# Tuning a helical minibinder against a bacterial surface antigen domain

Our target was a surface antigen domain-containing protein from Hyphomicrobiales, possibly just one domain of it. The binding site lay across a set of beta strands, with a few loop residues alongside.

Here is the target: MGGFSIDKAAPDTSTITGSVKQDKPAEADAGKLSDQSTIKSIVSALDFTQWGKKPVPWSNASTGSQGTITSISQTDSNNQLCRRFQTSREAFDGVSIYRGETCMQPGGQWTLTSFAPL

And here is the starting binder, 63 residues long: SEEERDDRMERRIERQKEYYKRALERGGGEDRERLRRIIREIEEFLRLFREYRRERRRERRSQ

Here is the predicted structure of the unmutated complex.
């Protein structure tokens, strides 16, 4: 990750490397999707028996975004384990609070089922 | 610094809360229930974030 000499690999489309240009809705969405993946991974990995119910800071070096996840709760309804949360998100274009949910799928993978501003 | 960053984030979120409060005071129309819910959720976030900041400051003093 220390190399900054590889700008030739990025396609001009914004679908893969949204952090390069963020002046289109699709490019902004790619950066937000990258942040969502970061947040999902942290929420999904929490050990609810040991986590201590403290806010969890996060950052995403590829987008420059950061924030603090709060209000994480877990429900088990109809044999589906879900975690709901809130997080601040400071991106290059401002700060907002988002509400989100991630749920475990039958294969043990977590899927972000919602992520939206308040 | 982390403290400056946290302070900036808290101030920006406070401004968002005030924006929604002003929208509610201007009538809000059909959005009144939604605006009230948004304001309550921001207030809860701020409560947790302020507690988080207090804990971080306490930990720094104990180091």
């Amino acid at each position: 990750m220390g190399g900054f000499s590889i700008d030739k690999a990025a396609p001009d489309t914004s679908t893969i490397t949204g952090s390069v240009k963020q002046d289109k809705p699709a490019e902004a969405d790619a950066g937000k999707l990258s942040d969502q993946s970061t947040i999902k991974s942290i929420v999904s990995a929490l050990d609810f028996t040991q986590w201590g119910k403290k806010p969890v800071p996060w950052s995403n070096a590829s987008t420059g975004s950061q924030g603090t996840i709060t209000s994480i709760s877990q429900t088990d309804s109809n044999n589906q384990l879900c975690r709901r949360f809130q997080t601040s998100r400071e991106a290059f274009d401002g700060v907002s609070i988002y509400r989100g949910e991630t749920c475990m799928q039958p294969g043990g993978q977590w899927t972000l089922t919602s992520f939206a501003p308040l | 610094s982390e403290e400056e960053r946290d302070d900036r984030m808290e101030r920006r979120i406070e401004r968002q809360k005030e924006y929604y409060k002003r929208a509610l005071e201007r009538g809000g129309g059909e959005d009144r229930e939604r605006l009230r819910r948004i304001i309550r959720e921001i207030e809860e976030f701020l409560r947790l974030f302020r507690e988080y900041r207090r804990e971080r400051r306490r930990e720094r003093r104990s180091q």

The binder laid two helices against this site. The first ran past target Gln66, Glu90 and Val95, while the second covered target Thr68, Thr70 and Ile97 and reached Arg99 and Leu118.

Nothing was measured in a lab: every structure and every effect came from computational prediction. Each candidate was made from, and compared with, the best design up to that point, which I'll call the reference.

## 1. F49W

Let's begin with F49W, which was predicted to diminish binding sharply. Binder Phe49, on the second helix, rested against target Thr68, and so did the tryptophan. The larger ring may have fitted poorly, but the contacts alone didn't explain the drop.

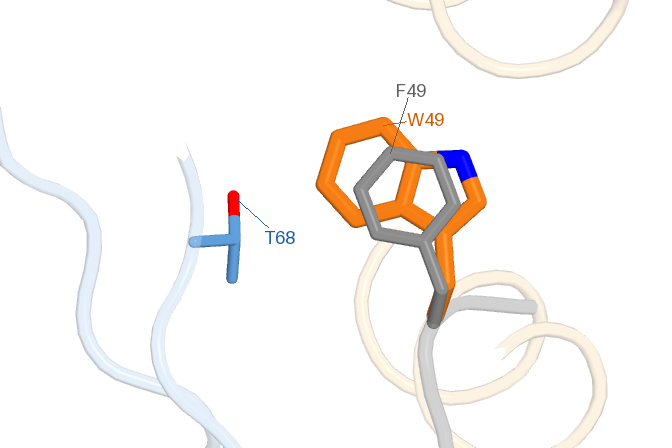
F49W beside target Thr68, with the old side chain in gray, the new one in orange and the target in blue. In every panel, a dashed line is a polar contact in that particular model; the discussion ignores those that don't recur across predictions.

## 2. I42V

The predicted effect of I42V was neutral. Valine is one carbon smaller than isoleucine, yet it still reached target Ile97 from the second helix. With no gain, the starting design remained the reference.

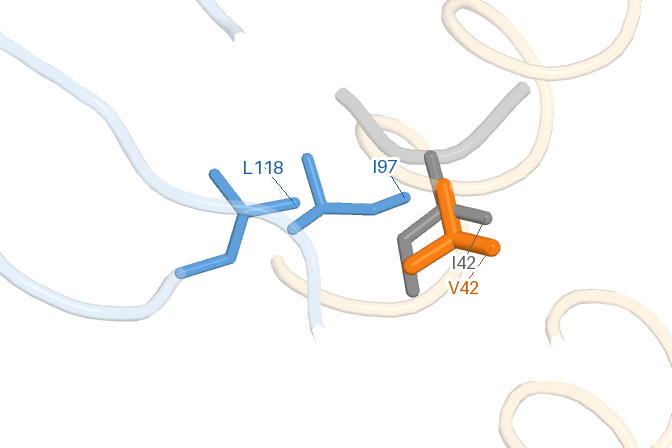
I42V with target Ile97 and Leu118.

## 3. Y52D

For Y52D, the predicted effect was strongly negative. Binder Tyr52, farther along the second helix, lay against target Pro55 and Thr68, whereas aspartate kept only Pro55. Other contacts shifted too: binder Met9 picked up target Gln66 and Gly67, binder Phe45 met target Thr68, and binder Ile38 lost target Leu118. A short, charged side chain probably couldn't replace the ring's broad surface.

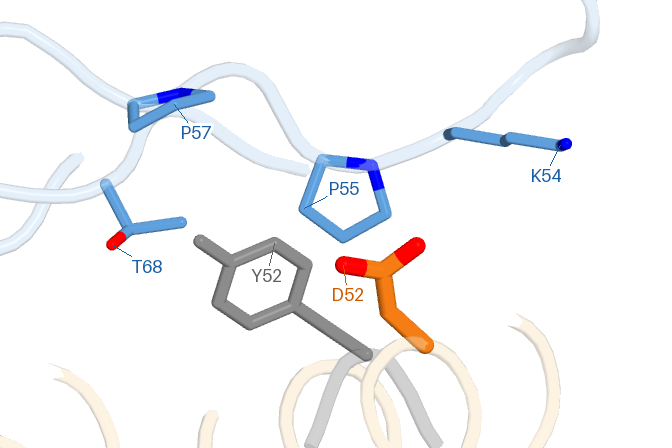
Y52D among target Lys54, Pro55, Pro57 and Thr68.

## 4. E44D

E44D left predicted binding about the same. On the binder's second helix, Glu44 only grazed target Ser71, and the shorter aspartate had no consistent partner. There seemed to be little here to lose.

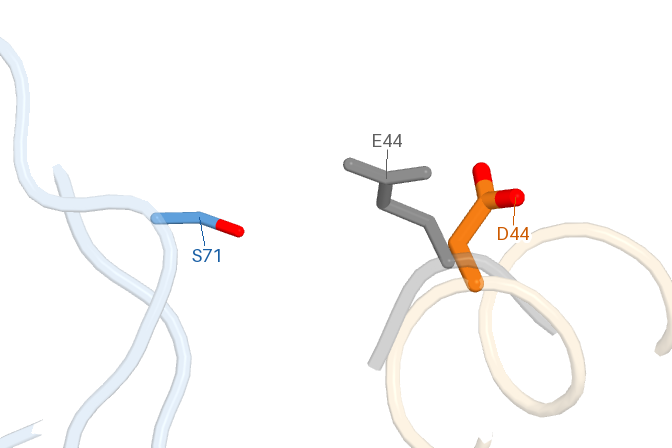
E44D near target Ser71.

## 5. R5K

On the first helix, R5K had a neutral predicted effect. Binder Arg5 leaned on target Gln66 and hydrogen-bonded to it, while lysine hardly reached it. I'd infer that this hydrogen bond contributed little.

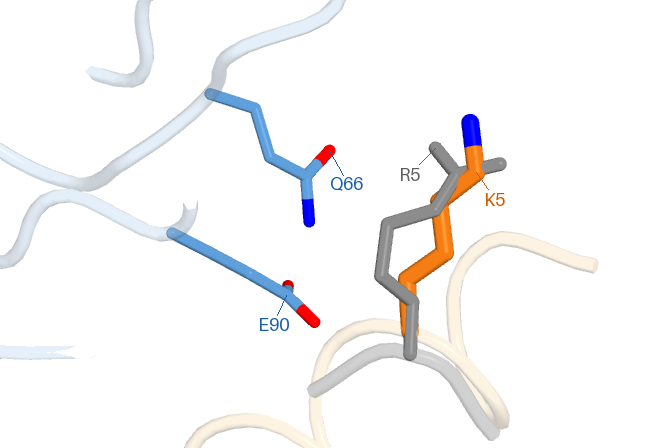
R5K with target Gln66 and Glu90.

## 6. E41D

E41D was predicted to diminish binding. From the second helix, binder Glu41 made a salt bridge to target Arg99, hydrogen-bonded to target Gln86 and touched target Leu118. Aspartate kept the bridge and the leucine contact but lost the hydrogen bond, and elsewhere binder Arg12 lost its bridge to target Glu90. Since the charge was unchanged, reach probably mattered.

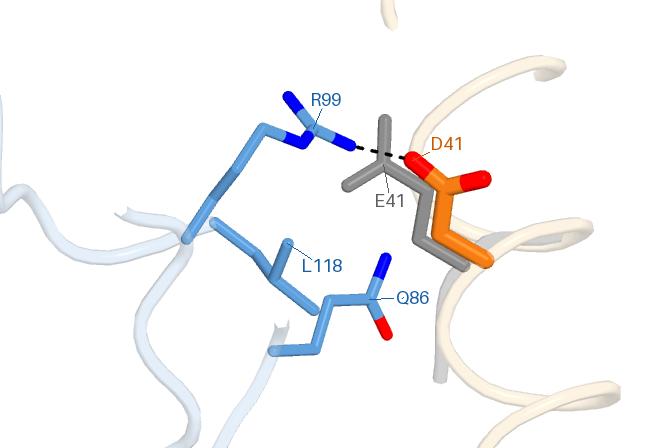
E41D facing target Gln86, Arg99 and Leu118.

## 7. L48I

L48I was predicted to boost binding, and this candidate became the reference. Binder Leu48, on the second helix, touched target Thr70 and Ser71, while isoleucine touched only Thr70. Branching closer to the backbone may have suited that spot, though the contacts offered no clear reason for the gain.

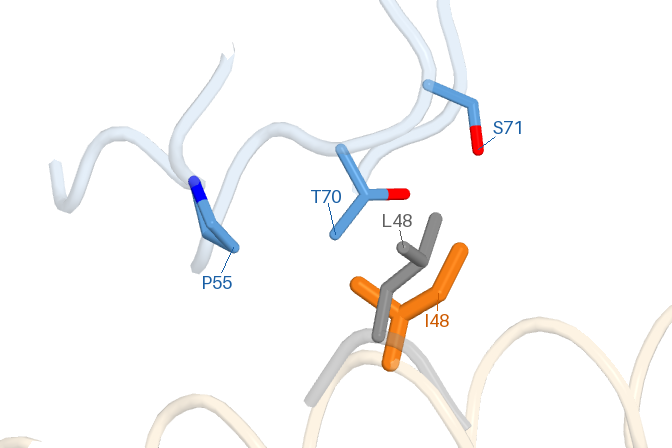
L48I alongside target Pro55, Thr70 and Ser71.

## 8. E41Q

With E41Q, the predicted effect was negative. Glutamine has about the length of glutamate without the charge, and it stayed against target Leu118 while losing the salt bridge to target Arg99. Binder Met9 also lost target Ser88, and binder Ile13 lost target Ile97. Taken with E41D, this suggested that the position needed both charge and length.

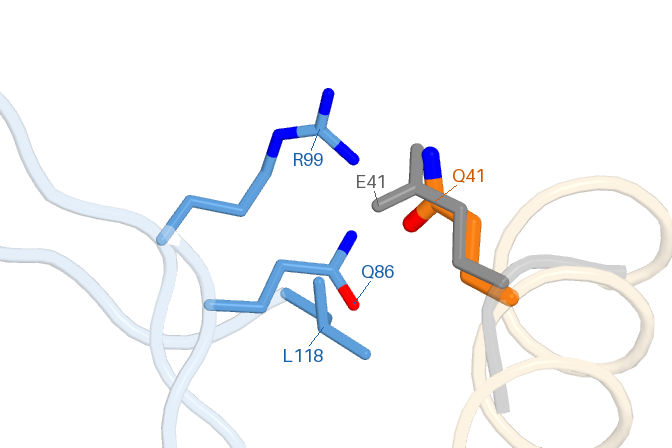
E41Q with target Gln86, Arg99 and Leu118.

## 9. R5E, R8M and E41Q

Together, R5E, R8M and E41Q were predicted to diminish binding greatly. In the reference, binder Arg5 hydrogen-bonded to target Gln66, and binder Arg8 and Glu41 formed salt bridges with target Glu90 and Arg99, respectively. The candidate couldn't be placed reliably on the target, so I can't describe its contacts. Removing the charges behind those bridges was a plausible cause, but only E41Q had been tried alone.

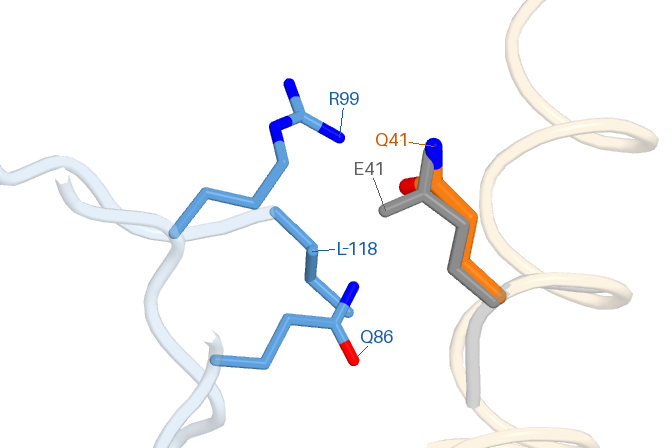
E41Q near target Gln86, Arg99 and Leu118, with the candidate overlaid on the earlier design's pose.

## 10. I13L

I13L made no appreciable difference to predicted binding. Binder Ile13, on the first helix, contacted target Ile97, and leucine added target Val95. Either side chain seemed to suit this hydrophobic patch, and the reference stayed as it was.

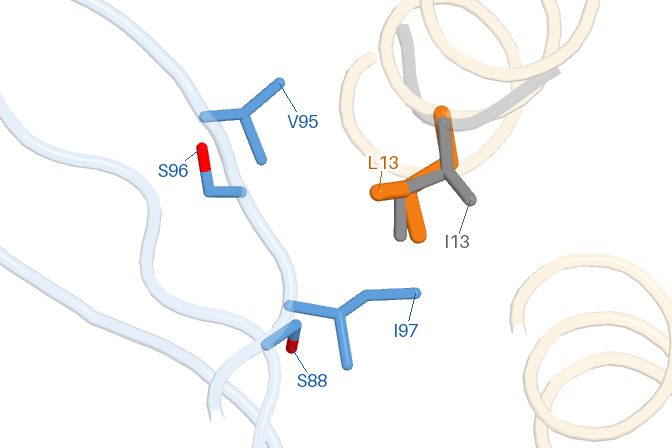
I13L beside target Ser88, Val95, Ser96 and Ile97.

## 11. R12G, I13L and Y19R

Combining R12G, I13L and Y19R on the first helix had a positive predicted effect, and all three mutations were carried forward. Binder Arg12 had formed a salt bridge with target Glu90 and lain against target Val95; glycine merely brushed Val95. Binder Leu13 again met target Val95 and Ile97, while neither tyrosine nor arginine at binder position 19 had a lasting target contact. Elsewhere, binder Phe45 gained target Gln86, and binder Gln16 lost its hydrogen bond to the backbone of target Val95.

Which mutation was responsible? We can't tell, because I13L alone had been neutral and the others weren't isolated. Notice, though, that the prediction improved even as a salt bridge disappeared.

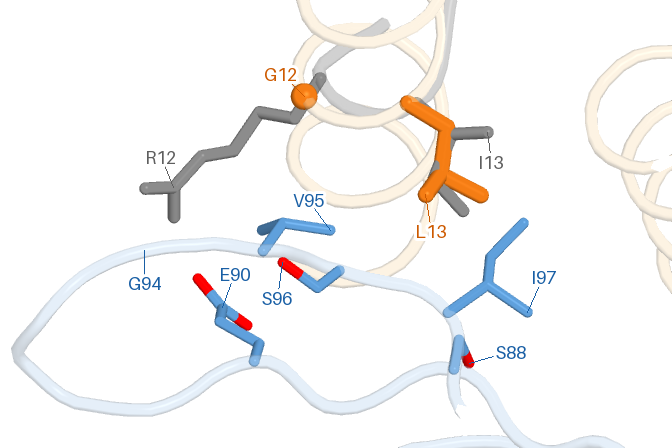
I13L and R12G with target Ser88, Glu90, Gly94, Val95, Ser96 and Ile97.

## 12. E59R

The predicted effect of E59R was neutral. Near the end of the second helix, binder Glu59 made only glancing contact with target Lys54, and arginine put a positive charge close to that lysine. Like charges repel, but these flexible side chains may have had room to adjust.

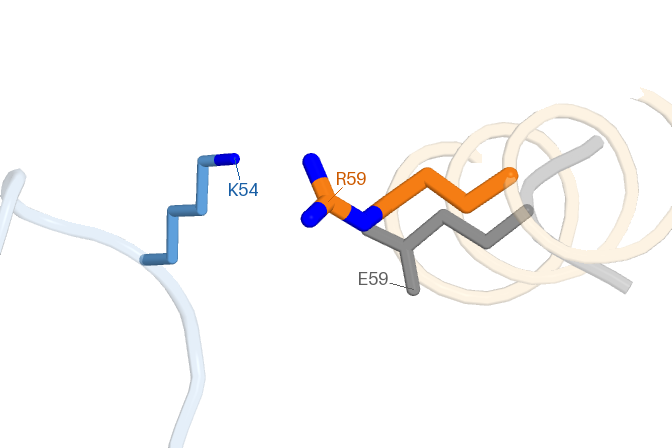
E59R next to target Lys54.

## 13. I38W

I38W had a strongly negative predicted effect. Binder Ile38, on the second helix, sat against target Leu118, and tryptophan kept that partner, so the contacts left the result unexplained. My guess is that the bulky ring was hard to accommodate.

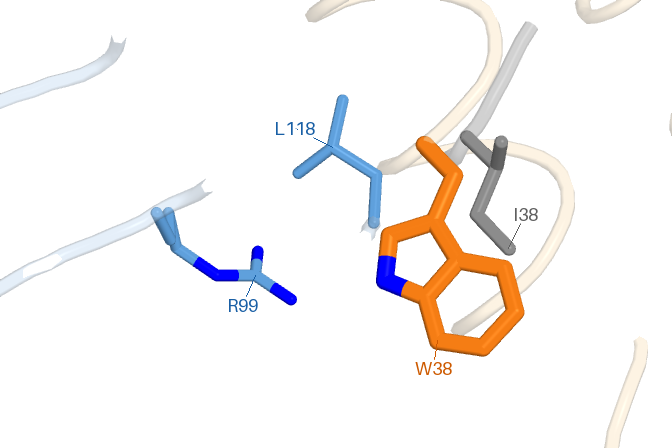
I38W with target Arg99 and Leu118.

## 14. F49Y

F49Y was predicted neither to boost nor to diminish binding. Tyrosine lay against target Thr68 just as binder Phe49 had. Recalling F49W, we can infer that the position had room for an added hydroxyl but was less suited to a larger, fused ring.

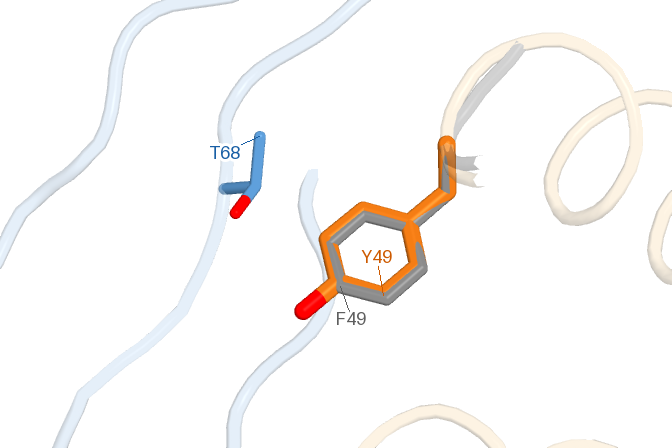
F49Y beside target Thr68.

## 15. Q16L

Q16L was predicted to boost binding, and it entered the reference. By then, binder Gln16 on the first helix was hydrogen-bonding to target Ser96. Leucine instead nestled against target Ser96 and Ile97, plausibly covering more of the hydrophobic patch. Farther away, binder Met9 gained target Gln66, and binder Glu59 formed a salt bridge with target Lys54, so the benefit may not have been entirely local.

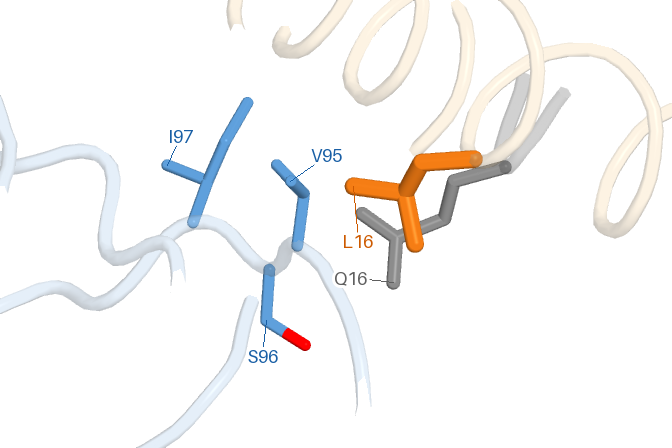
Q16L alongside target Val95, Ser96 and Ile97.

## 16. R8K

With R8K, predicted binding was essentially unchanged. Like binder Arg8 on the first helix, lysine lay against target Glu90 and made a salt bridge to it. Either positive side chain appeared to serve, and the reference kept arginine.

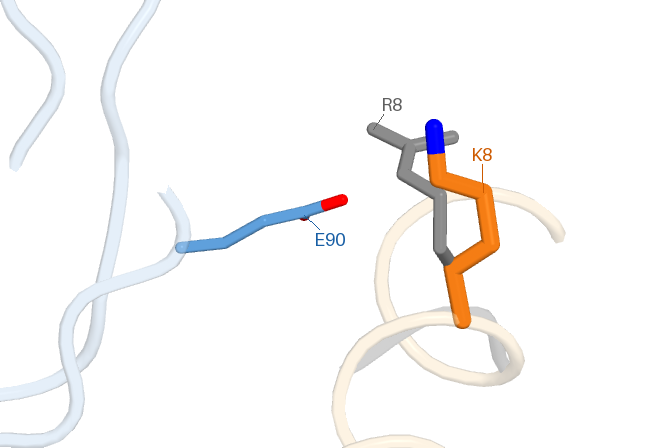
R8K facing target Glu90.

## 17. L16A

For L16A, the predicted effect was negative. Alanine lost the contacts that binder Leu16 made with target Ser96 and Ile97, and only skimmed target Val95. Binder Met9 lost its contact with that valine as well. This suggested that leucine's advantage came from its nonpolar bulk, beyond simply removing glutamine's polar group.

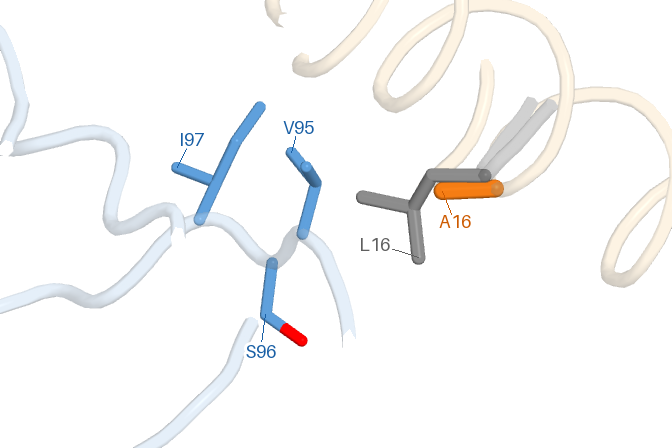
L16A with target Val95, Ser96 and Ile97.

## 18. F45E

F45E came out neutral in its predicted effect. From the second helix, binder Phe45 spread across target Thr70, Gln86, Thr87, Ser88 and Ile97. Glutamate still touched Thr70 and Ile97, and it hydrogen-bonded to Thr70, Gln86 and the backbone of Ser88, although binder Glu41 lost its own hydrogen bond to target Gln86. Much of this surface is polar, so the new bonds may have compensated for the missing ring. Phenylalanine stayed in the reference.

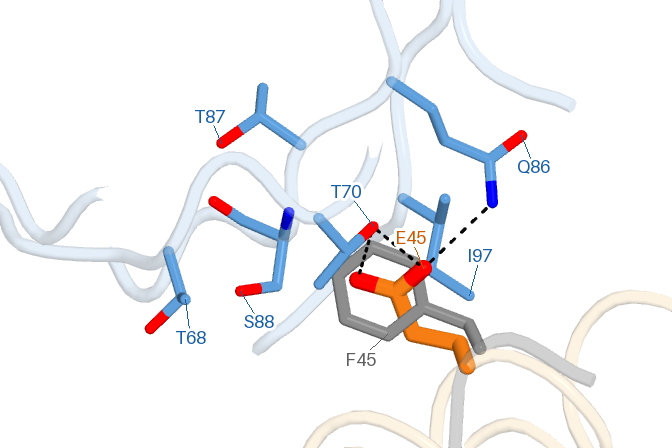
F45E among target Thr68, Thr70, Gln86, Thr87, Ser88 and Ile97.

## 19. R8K, L13N and Y52W

The combination of R8K, L13N and Y52W was predicted to diminish binding severely. Binder Lys8 touched target Glu90 but no longer formed the salt bridge. Binder Asn13 kept target Ile97 and lost Val95, while binder Trp52 added target Pro57 to Pro55 and Thr68. Elsewhere, binder Met9 traded target Glu90 and Val95 for Gly67, binder Phe45 lost target Gln86, and binder Glu55 gained a salt bridge to target Lys54.

Since R8K alone had been neutral, I'd suspect the polar asparagine on a hydrophobic patch, the larger tryptophan, or both. This candidate couldn't separate them.

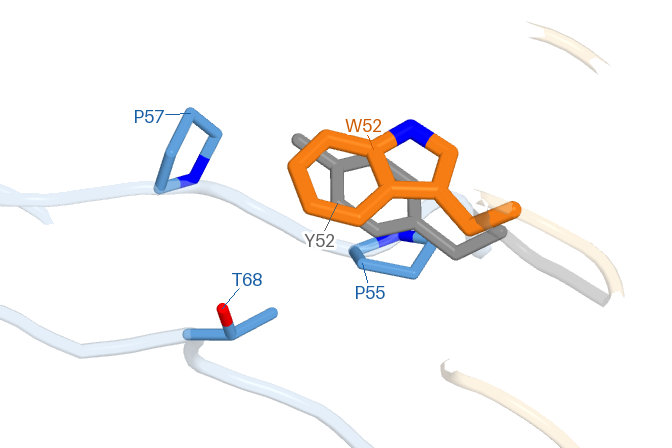
Y52W beside target Pro55, Pro57 and Thr68.

## The resulting design

The best design overall was candidate 15, carrying R12G, I13L, Q16L, Y19R and L48I. Relative to the start, the combined predicted effect was strongly positive, and the interface was modelled with confidence.

Here is its sequence: SEEERDDRMERGLERLKERYKRALERGGGEDRERLRRIIREIEEFLRIFREYRRERRRERRSQ

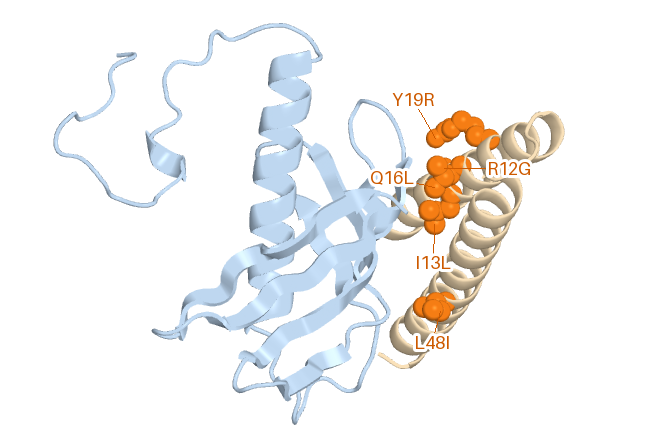
The whole final complex, with the target in pale blue, the binder in pale orange and side chains that differ from the start as orange spheres.

## What this target wants from a binder

First, the predictions favored hydrophobic cover around target Val95 and Ile97, supplied by binder Met9, Leu13, Leu16 and Ile42. Leucine did better than glutamine or alanine at position 16, while position 13 accepted isoleucine or leucine, and position 42 isoleucine or valine.

Second, they favored particular shapes along the binder's second helix: isoleucine at 38 against target Leu118, isoleucine at 48 against target Thr70, phenylalanine or tyrosine at 49 against target Thr68, and tyrosine at 52 across target Pro55 and Thr68. Binder position 45 accepted either phenylalanine's ring or a hydrogen-bonding glutamate.

Third, they favored glutamate at binder position 41, with the charge and reach to engage target Arg99 and Gln86. Arginine or lysine served at binder position 8, opposite target Glu90, and binder positions 5, 44 and 59 tolerated the single mutations tried.

As for what to avoid, the predictions went against tryptophan at binder position 38 or 49, aspartate at 52, and shortening or neutralizing Glu41. Less certainly, because the mutations came in groups, they also argued against changing several interface charges at once, or pairing asparagine at 13 with tryptophan at 52.